How does a binder grip a site where exposed aromatic rings lie among charged side chains and open backbone groups? It must cover the greasy surfaces while replacing the hydrogen bonds that polar groups make with water. Here a nanobody meets that problem on a phospholipase/carboxylesterase from Veillonellaceae.

Target sequence: MIEEKALYIDSIPCLVVVPTEDVRGVVIFYHGWSSCKELQSLRARIMASYGYAVIVPDALNHGQRGLIDYDDKQAYPLFWQAVLQSTQEAGALIAYGEAHWPEQKIFVAGHSMGGITALGVVAAQEKVCGAAALNGSGWWNESDRRFRAAWKIDRTSEWQTLLPHIDAADPYNRVEVLSNKSVLLLNGGADDVVDKAAQALYACKLKTAGADVQSVIYDGLGHFVTTNMMGDVVQWLNERIAATGR

Starting nanobody: EVQLLESGGGEVQPGGSLRLSCAASGFFPFFAAYSWYRQAPGKQREWVSIIFGSGSTYYAESVKGRFTISRDNAKNTLYLQMSSLRAEDTAVYYCARTNPDFSEGDESYVDYWGQGTLVTVKP

Predicted structure:
Amino acid sequence: MIEEKALYIDSIPCLVVVPTEDVRGVVIFYHGWSSCKELQSLRARIMASYGYAVIVPDALNHGQRGLIDYDDKQAYPLFWQAVLQSTQEAGALIAYGEAHWPEQKIFVAGHSMGGITALGVVAAQEKVCGAAALNGSGWWNESDRRFRAAWKIDRTSEWQTLLPHIDAADPYNRVEVLSNKSVLLLNGGADDVVDKAAQALYACKLKTAGADVQSVIYDGLGHFVTTNMMGDVVQWLNERIAATGR
Amino acid sequence: EVQLLESGGGEVQPGGSLRLSCAASGFFPFFAAYSWYRQAPGKQREWVSIIFGSGSTYYAESVKGRFTISRDNAKNTLYLQMSSLRAEDTAVYYCARTNPDFSEGDESYVDYWGQGTLVTVKP
Repeated sequence: MIEEKALYIDSIPCLVVVPTEDVRGVVIFYHGWSSCKELQSLRARIMASYGYAVIVPDALNHGQRGLIDYDDKQAYPLFWQAVLQSTQEAGALIAYGEAHWPEQKIFVAGHSMGGITALGVVAAQEKVCGAAALNGSGWWNESDRRFRAAWKIDRTSEWQTLLPHIDAADPYNRVEVLSNKSVLLLNGGADDVVDKAAQALYACKLKTAGADVQSVIYDGLGHFVTTNMMGDVVQWLNERIAATGR
Repeated sequence: EVQLLESGGGEVQPGGSLRLSCAASGFFPFFAAYSWYRQAPGKQREWVSIIFGSGSTYYAESVKGRFTISRDNAKNTLYLQMSSLRAEDTAVYYCARTNPDFSEGDESYVDYWGQGTLVTVKP
């Protein structure tokens, strides 16, 4: 059985999706741009059916945290504000996970913006054991540059104020803290929204630093999630909670 | 706020072709994707095809090679070109605006639905 509850964790609106039997691990799952926590329910229930307690927060300016015009190119700085805010807020979600499941490992995961967020959180939070990013990127600066070039989005004064914060939190600039953590990078081979090339360069840097990194490219798959991708996330989680020497 | 209106449905012989149109009354969103769904009599609605803002297209296995999704940004219009039609393609076809945080085939990601247009492939 699986229970799903809406609640606030330190003022953050969340869904918490929990198996009623033994919990084997904790996953904080981050949603994509223009999405919300409720749209992650099936993804969370898949993981919960394999024994994972799943915490799904609303990002800044999403869901119960207010809505914006996600289609306005002028709103693009708010994308990075949401990513940075979620990275800063992860401590509250981790504390909740530790209070309710004190013996269990904590992982982060997400799709698109949520995958970008998850890779920032694993680099920022010592207590997070690993991250699974679906159609995300761990080189934030390069992905931002490629995205803006592809969509002809000019830099503004808001960009100049955000850029030092993006660079400071960028997982690409922090690979040394990941050497004892596990990272799963899942990307559609035909994804033209989040450029897989930046993620491939991040994967290479992680391997050079000695991190436990696994990359999967799904040939012909675009910017969306399949049941097979979620199955690969679950299999990866299962292997990491079973591994000796954790 | 987006309004979607399908047209171009009708009766066609097996092996025939139809082009469906979907007029969008709003702007084409930078991140949003547009899709076609269909519902055959007595069946659950199923995903057919999706086109992203980038122009990338994807198809359900049952229609690959026979259906082509496209968009005309100047006219705010989405198209579905259907060829080699079969009896099992008989359905009401719906235009939809899909959240870019999309899971394949999951209609919970649809933000706005059109009214639908009926396609009948004669026996």

All structures are predicted, and the binding outcomes are computed from them rather than measured. Numbering is sequential along each chain, not an antibody scheme. Each mutant is made from and compared with the baseline, the best design so far.

What happens to binding when the nanobody carries Y109W? It probably deteriorates, so the baseline stays. In CDR3, Y109 hydrogen-bonds to the target's R43 and L39 backbone. Tryptophan rests against both residues but makes neither bond, and its larger ring may fit poorly.

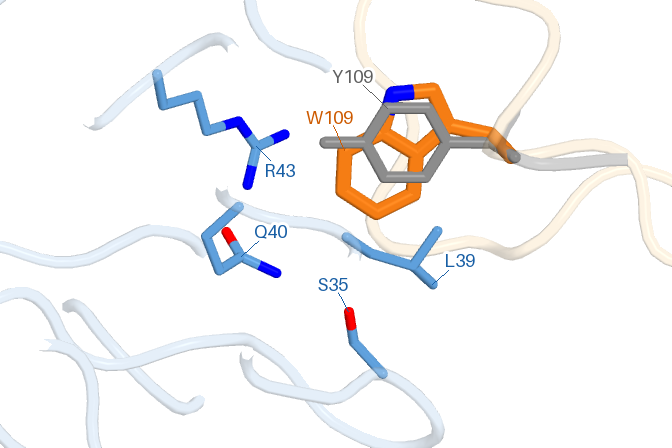
Y109W is shown near target L39, Q40 and R43, with the old side chain gray, the new one orange and target residues blue. The close-ups each come from a single predicted structure, whose polar contacts are dashed; the text follows the consensus of the predictions, so the two can differ.

Is P29K+F31N+D101W expected to keep, gain or lose binding? It likely loses a great deal and is dropped. No reliable pose emerges, so only the old contacts offer clues. In CDR1, P29 touches target D71, and F31 meets target W33 and F147. In CDR3, D101 forms a salt bridge with target R43 and hydrogen bonds to G32, S35, Q40 and H111. Tryptophan cannot reproduce that carboxylate network, a plausible cause that this mutant does not isolate.

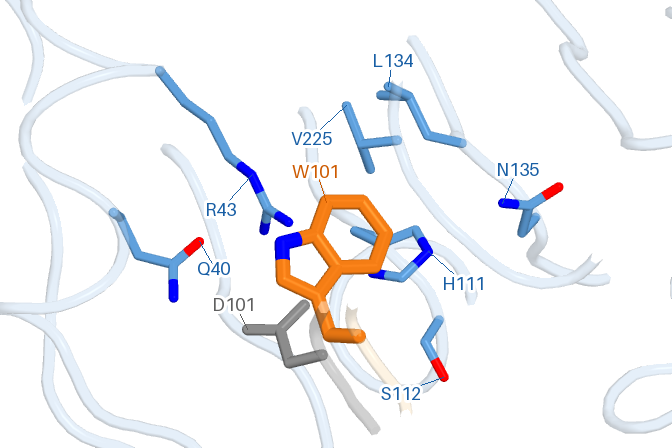
D101W, laid onto the earlier pose, appears with target Q40, R43 and H111.

With Y58R, would the binder hold on more firmly? No, far less firmly by prediction, and it is discarded. In CDR2, Y58 lies against target G222 and F224 and hydrogen-bonds to the A190 backbone. The mutant cannot be placed with confidence, perhaps because a flexible, charged chain is a poor substitute for a flat ring.

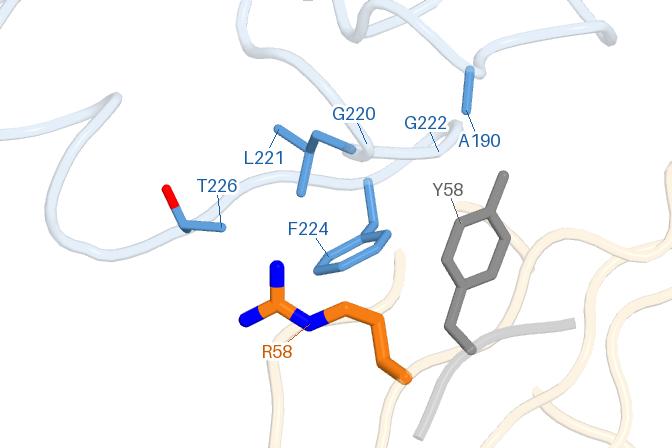
Y58R is drawn with target A190, G222 and F224.

Suppose P29Y+S54N+P100Q is introduced: what happens to binding? It probably weakens, leaving the baseline unchanged. Y29 still touches target D71, and CDR3 position 100 remains marginal. In CDR2, N54 gives up serine's contact with target W151 and bonds to the A190 backbone. Binder Y58 shifts its hydrogen bonding away from there, and binder S56 loses its bond to target D192. This rearrangement may be the cost.

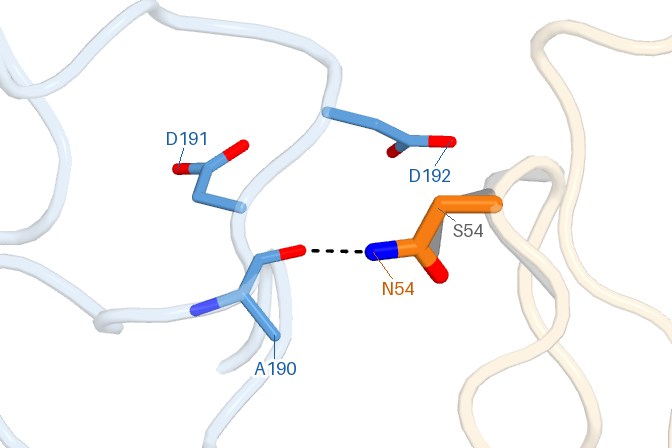
S54N appears with target A190 and D192, the old binder laid onto the new pose.

What happens when the binder carries Y58F? Binding probably improves greatly, and this becomes the baseline. The ring keeps target G222 and F224 and trades its hydrogen bond to A190 for simple packing. The hydroxyl may have cost more to strip of water than its bond repaid.

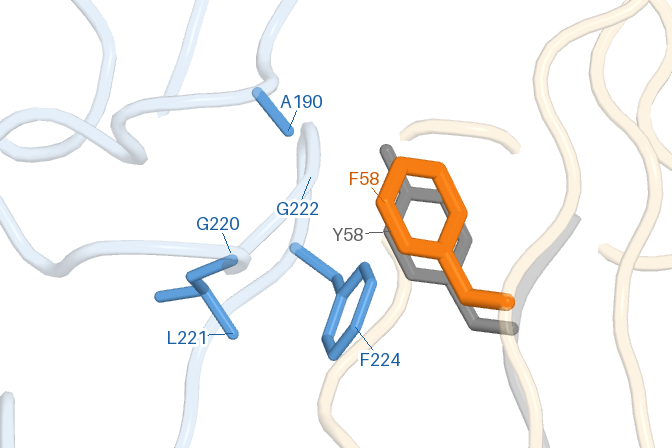
Y58F is shown beside target A190, G222 and F224.

Should F102Y keep, gain or lose binding? It likely keeps it, and the baseline stands. Either CDR3 ring lies against target F224, with a backbone-to-backbone hydrogen bond to V225. The added hydroxyl finds no partner on the target.

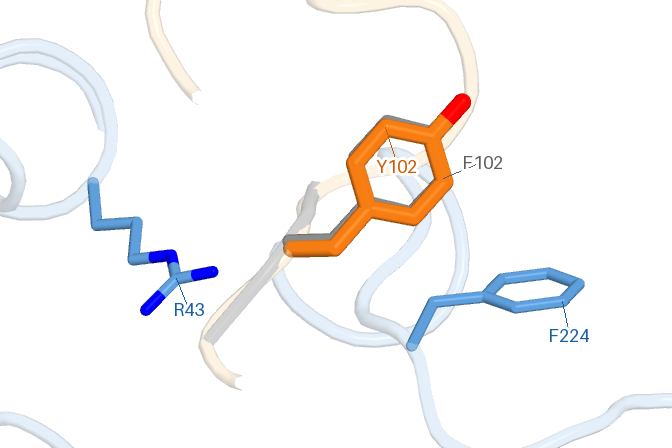
F102Y is drawn with target R43 and F224.

Would S54E+F102G+S103I give a firmer hold? No, a much weaker one is predicted, with no dependable pose, and it is set aside. Glutamate brings negative charge toward target D192, glycine removes the ring against target F224, and isoleucine lacks the hydroxyl that bonds to target R43. Any of these could contribute.

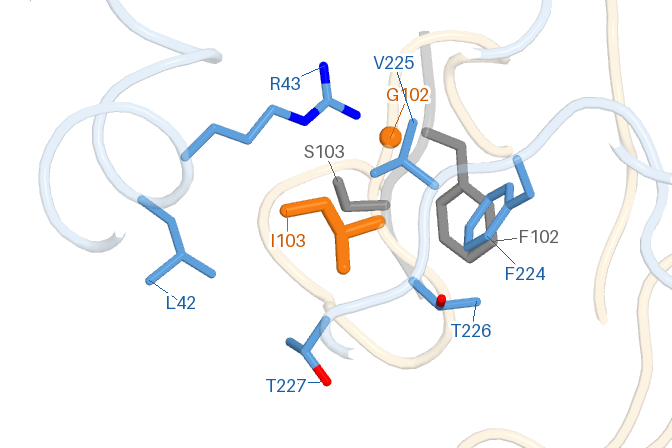
S103I and F102G appear with target L42, R43, F224 and V225.

Suppose the binder takes S54R+F58Y+Y109F: how does binding respond? It probably changes little, so the baseline remains. R54 reaches the target's A150 backbone and lies along W151 and D192. Y58 regains its bond to target A190, while F109 keeps only its packing against target L39. Since tyrosine at 58 fares much worse alone, the other mutations presumably compensate, perhaps through arginine's reach.

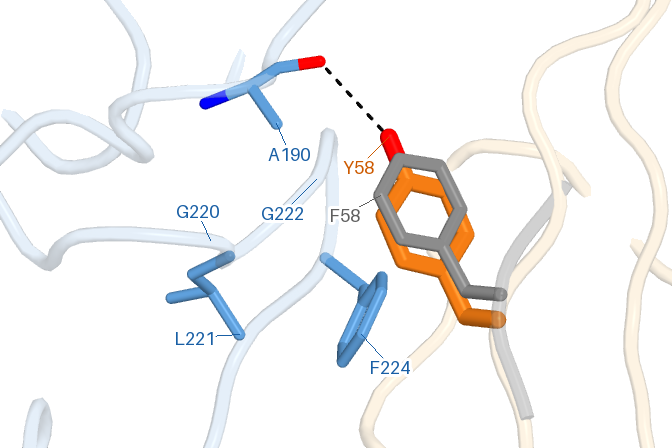
F58Y is shown with target A190, L221, G222 and F224.

What becomes of binding with S103V? It probably deteriorates sharply, so serine stays. Valine touches target L42 but cannot hydrogen-bond to R43, and binder S56, F58 and D101 also lose contacts. A small polar residue here may help seat the whole interface.

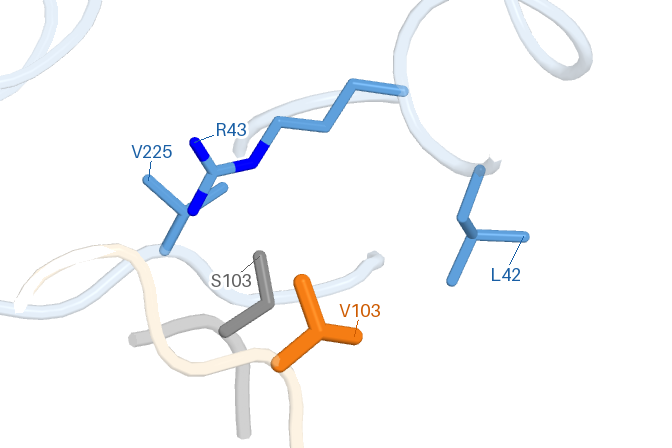
S103V is drawn beside target L42, R43 and V225.

Is P29R+S54K+F102W likely to keep, gain or lose binding? It is expected to gain, and all three mutations enter the baseline. R29 stays against target D71, which now bonds to the backbone of binder F30 and F31 while losing its salt bridge to binder R97. K54 bonds to the target's A150 backbone and lies against W151 and acidic D192. W102 keeps the contacts with target F224 and V225 using a broader ring. Charge complementarity and ring size may both help, but this mutant cannot separate them.

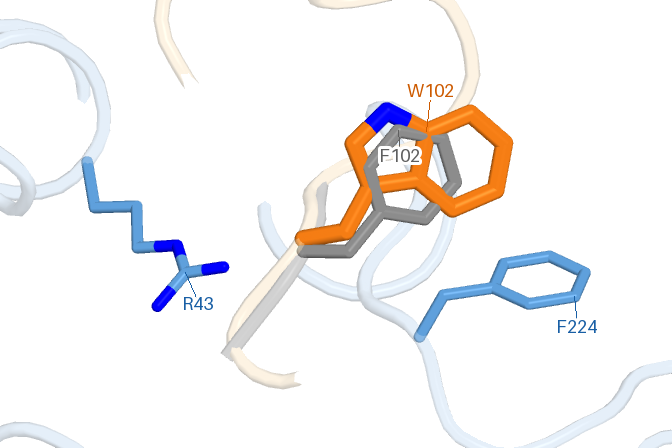
F102W appears with target R43 and F224.

Would F30D+G53M+D106E tighten the grip? No, the modelled grip is about as firm as before, and the baseline holds. In CDR1, D30 gains a salt bridge to target K73 but sits near the like charge of D71. M53 in CDR2 meets target W151 and V193, and E106 in CDR3 reaches target L42. The gains may merely offset the repulsion and the lost ring.

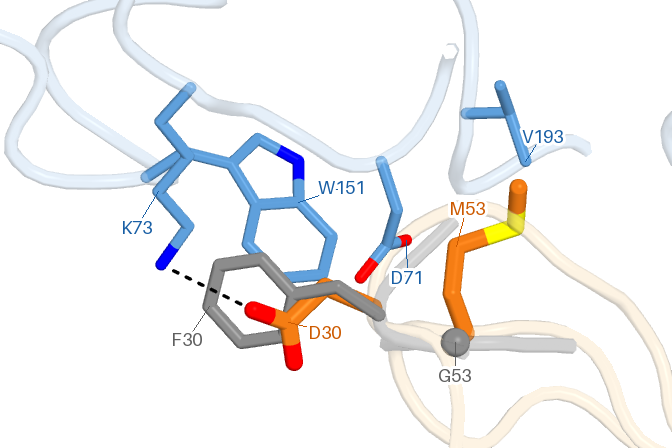
F30D and G53M are shown with target D71, K73, W151 and V193.

Suppose F31Y+F58W+W102I is introduced: what follows? Binding probably weakens greatly, and none is retained. Y31 leaves target F147 and W151 for W33, W58 loses target A190 and G222 while reaching G220, and I102 offers target F224 no ring. New contacts form elsewhere, but apparently cannot make up for the disturbed aromatic packing.

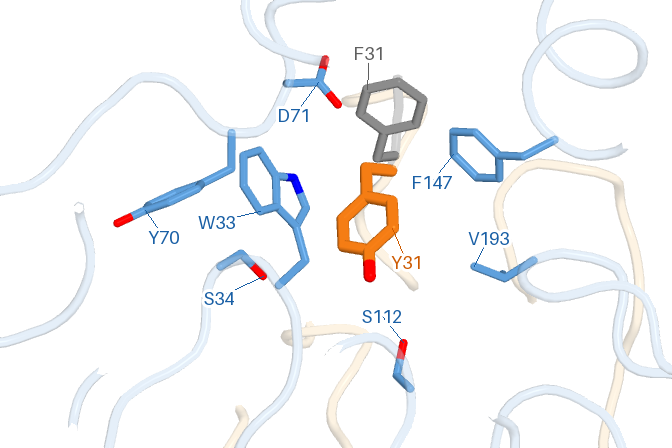
F31Y is drawn with target W33, D71 and F147.

What happens to binding with F30Q+F52S+F58N? It probably falls steeply, and the baseline is kept. Q30 loses target K73, S52 in CDR2 gives up packing against target H223 and F224, and N58 retains only F224. Replacing three rings with polar groups plausibly leaves too much nonpolar surface uncovered, though each one's share is unknown.

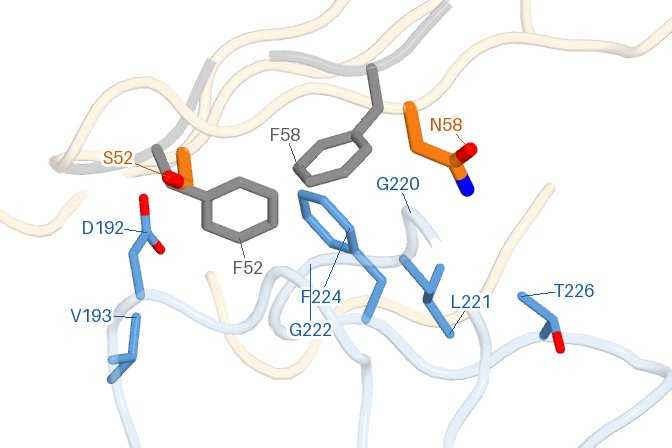
F58N and F52S appear with target D192, L221, G222 and F224.

Can R29K be expected to keep, gain or lose binding? It likely keeps it, and arginine stays. Lysine still touches target D71 and adds a salt bridge to D69. The contacts do not explain why that brings no benefit.

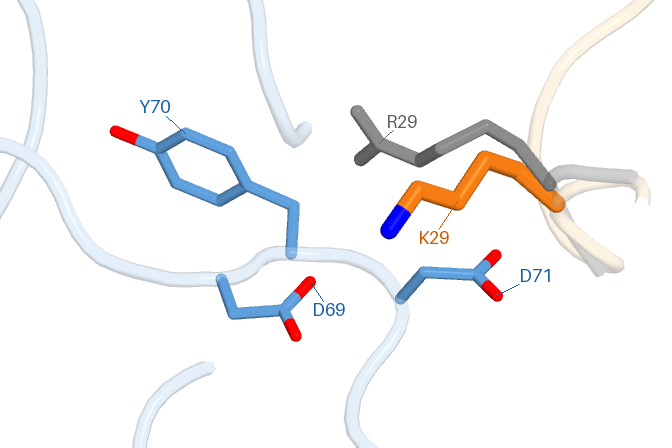
R29K is shown beside target D69, Y70 and D71.

With W102Y, would the binder hold more firmly? No, less firmly according to the prediction, so tryptophan remains. Tyrosine preserves the contacts with target F224 and V225, and its backbone bonds to R43. Farther away, target D71 trades the backbone bonds from binder F30 and F31 for its old salt bridge. This single mutation suggests that tryptophan itself contributes, possibly by influencing how CDR1 sits.

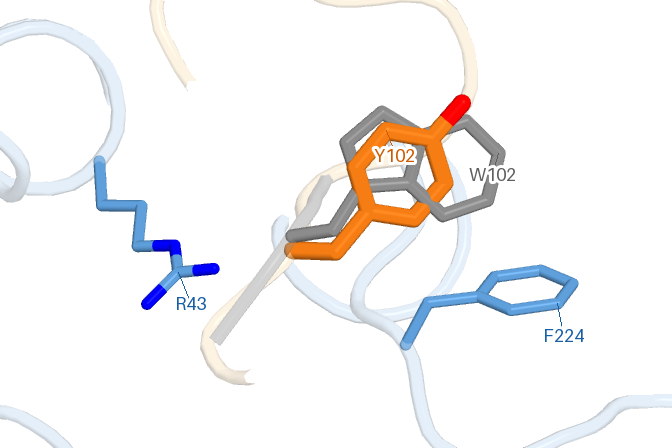
W102Y is drawn with target R43 and F224.

The best design overall carries P29R+S54K+Y58F+F102W. Its interface is confidently modelled, and it is predicted to bind far better than the start.

Final sequence: EVQLLESGGGEVQPGGSLRLSCAASGFFRFFAAYSWYRQAPGKQREWVSIIFGKGSTFYAESVKGRFTISRDNAKNTLYLQMSSLRAEDTAVYYCARTNPDWSEGDESYVDYWGQGTLVTVKP

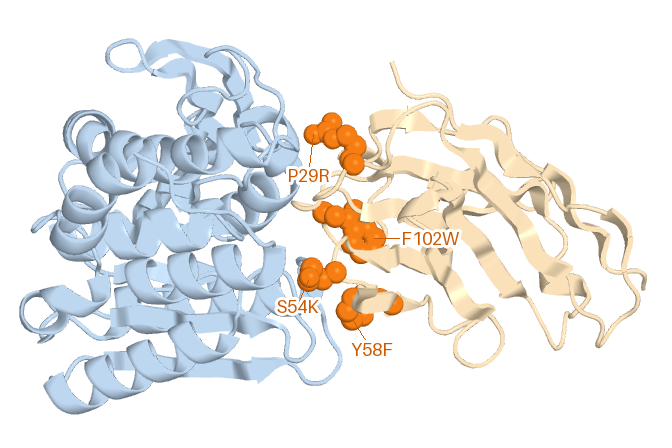
The whole final complex shows the target in pale blue, the binder in pale orange and the mutated side chains as orange spheres.

The predictions favor aromatic cover around target F224: phenylalanine at binder position 58 and tryptophan at 102, alongside F52. They also favor a polar CDR3 facing target R43, with S103, Y109 and the D101 carboxylate. Binder F31 against target F147 and W151, and a long, positive side chain at 54 near target D192, look useful too, although these, like F52 and D101, are tested only in combinations. Binder position 29 accepts arginine or lysine. The predictions argue against arginine or tyrosine at 58, valine at 103, tryptophan at 109, and exchanging several interface rings for polar groups at once.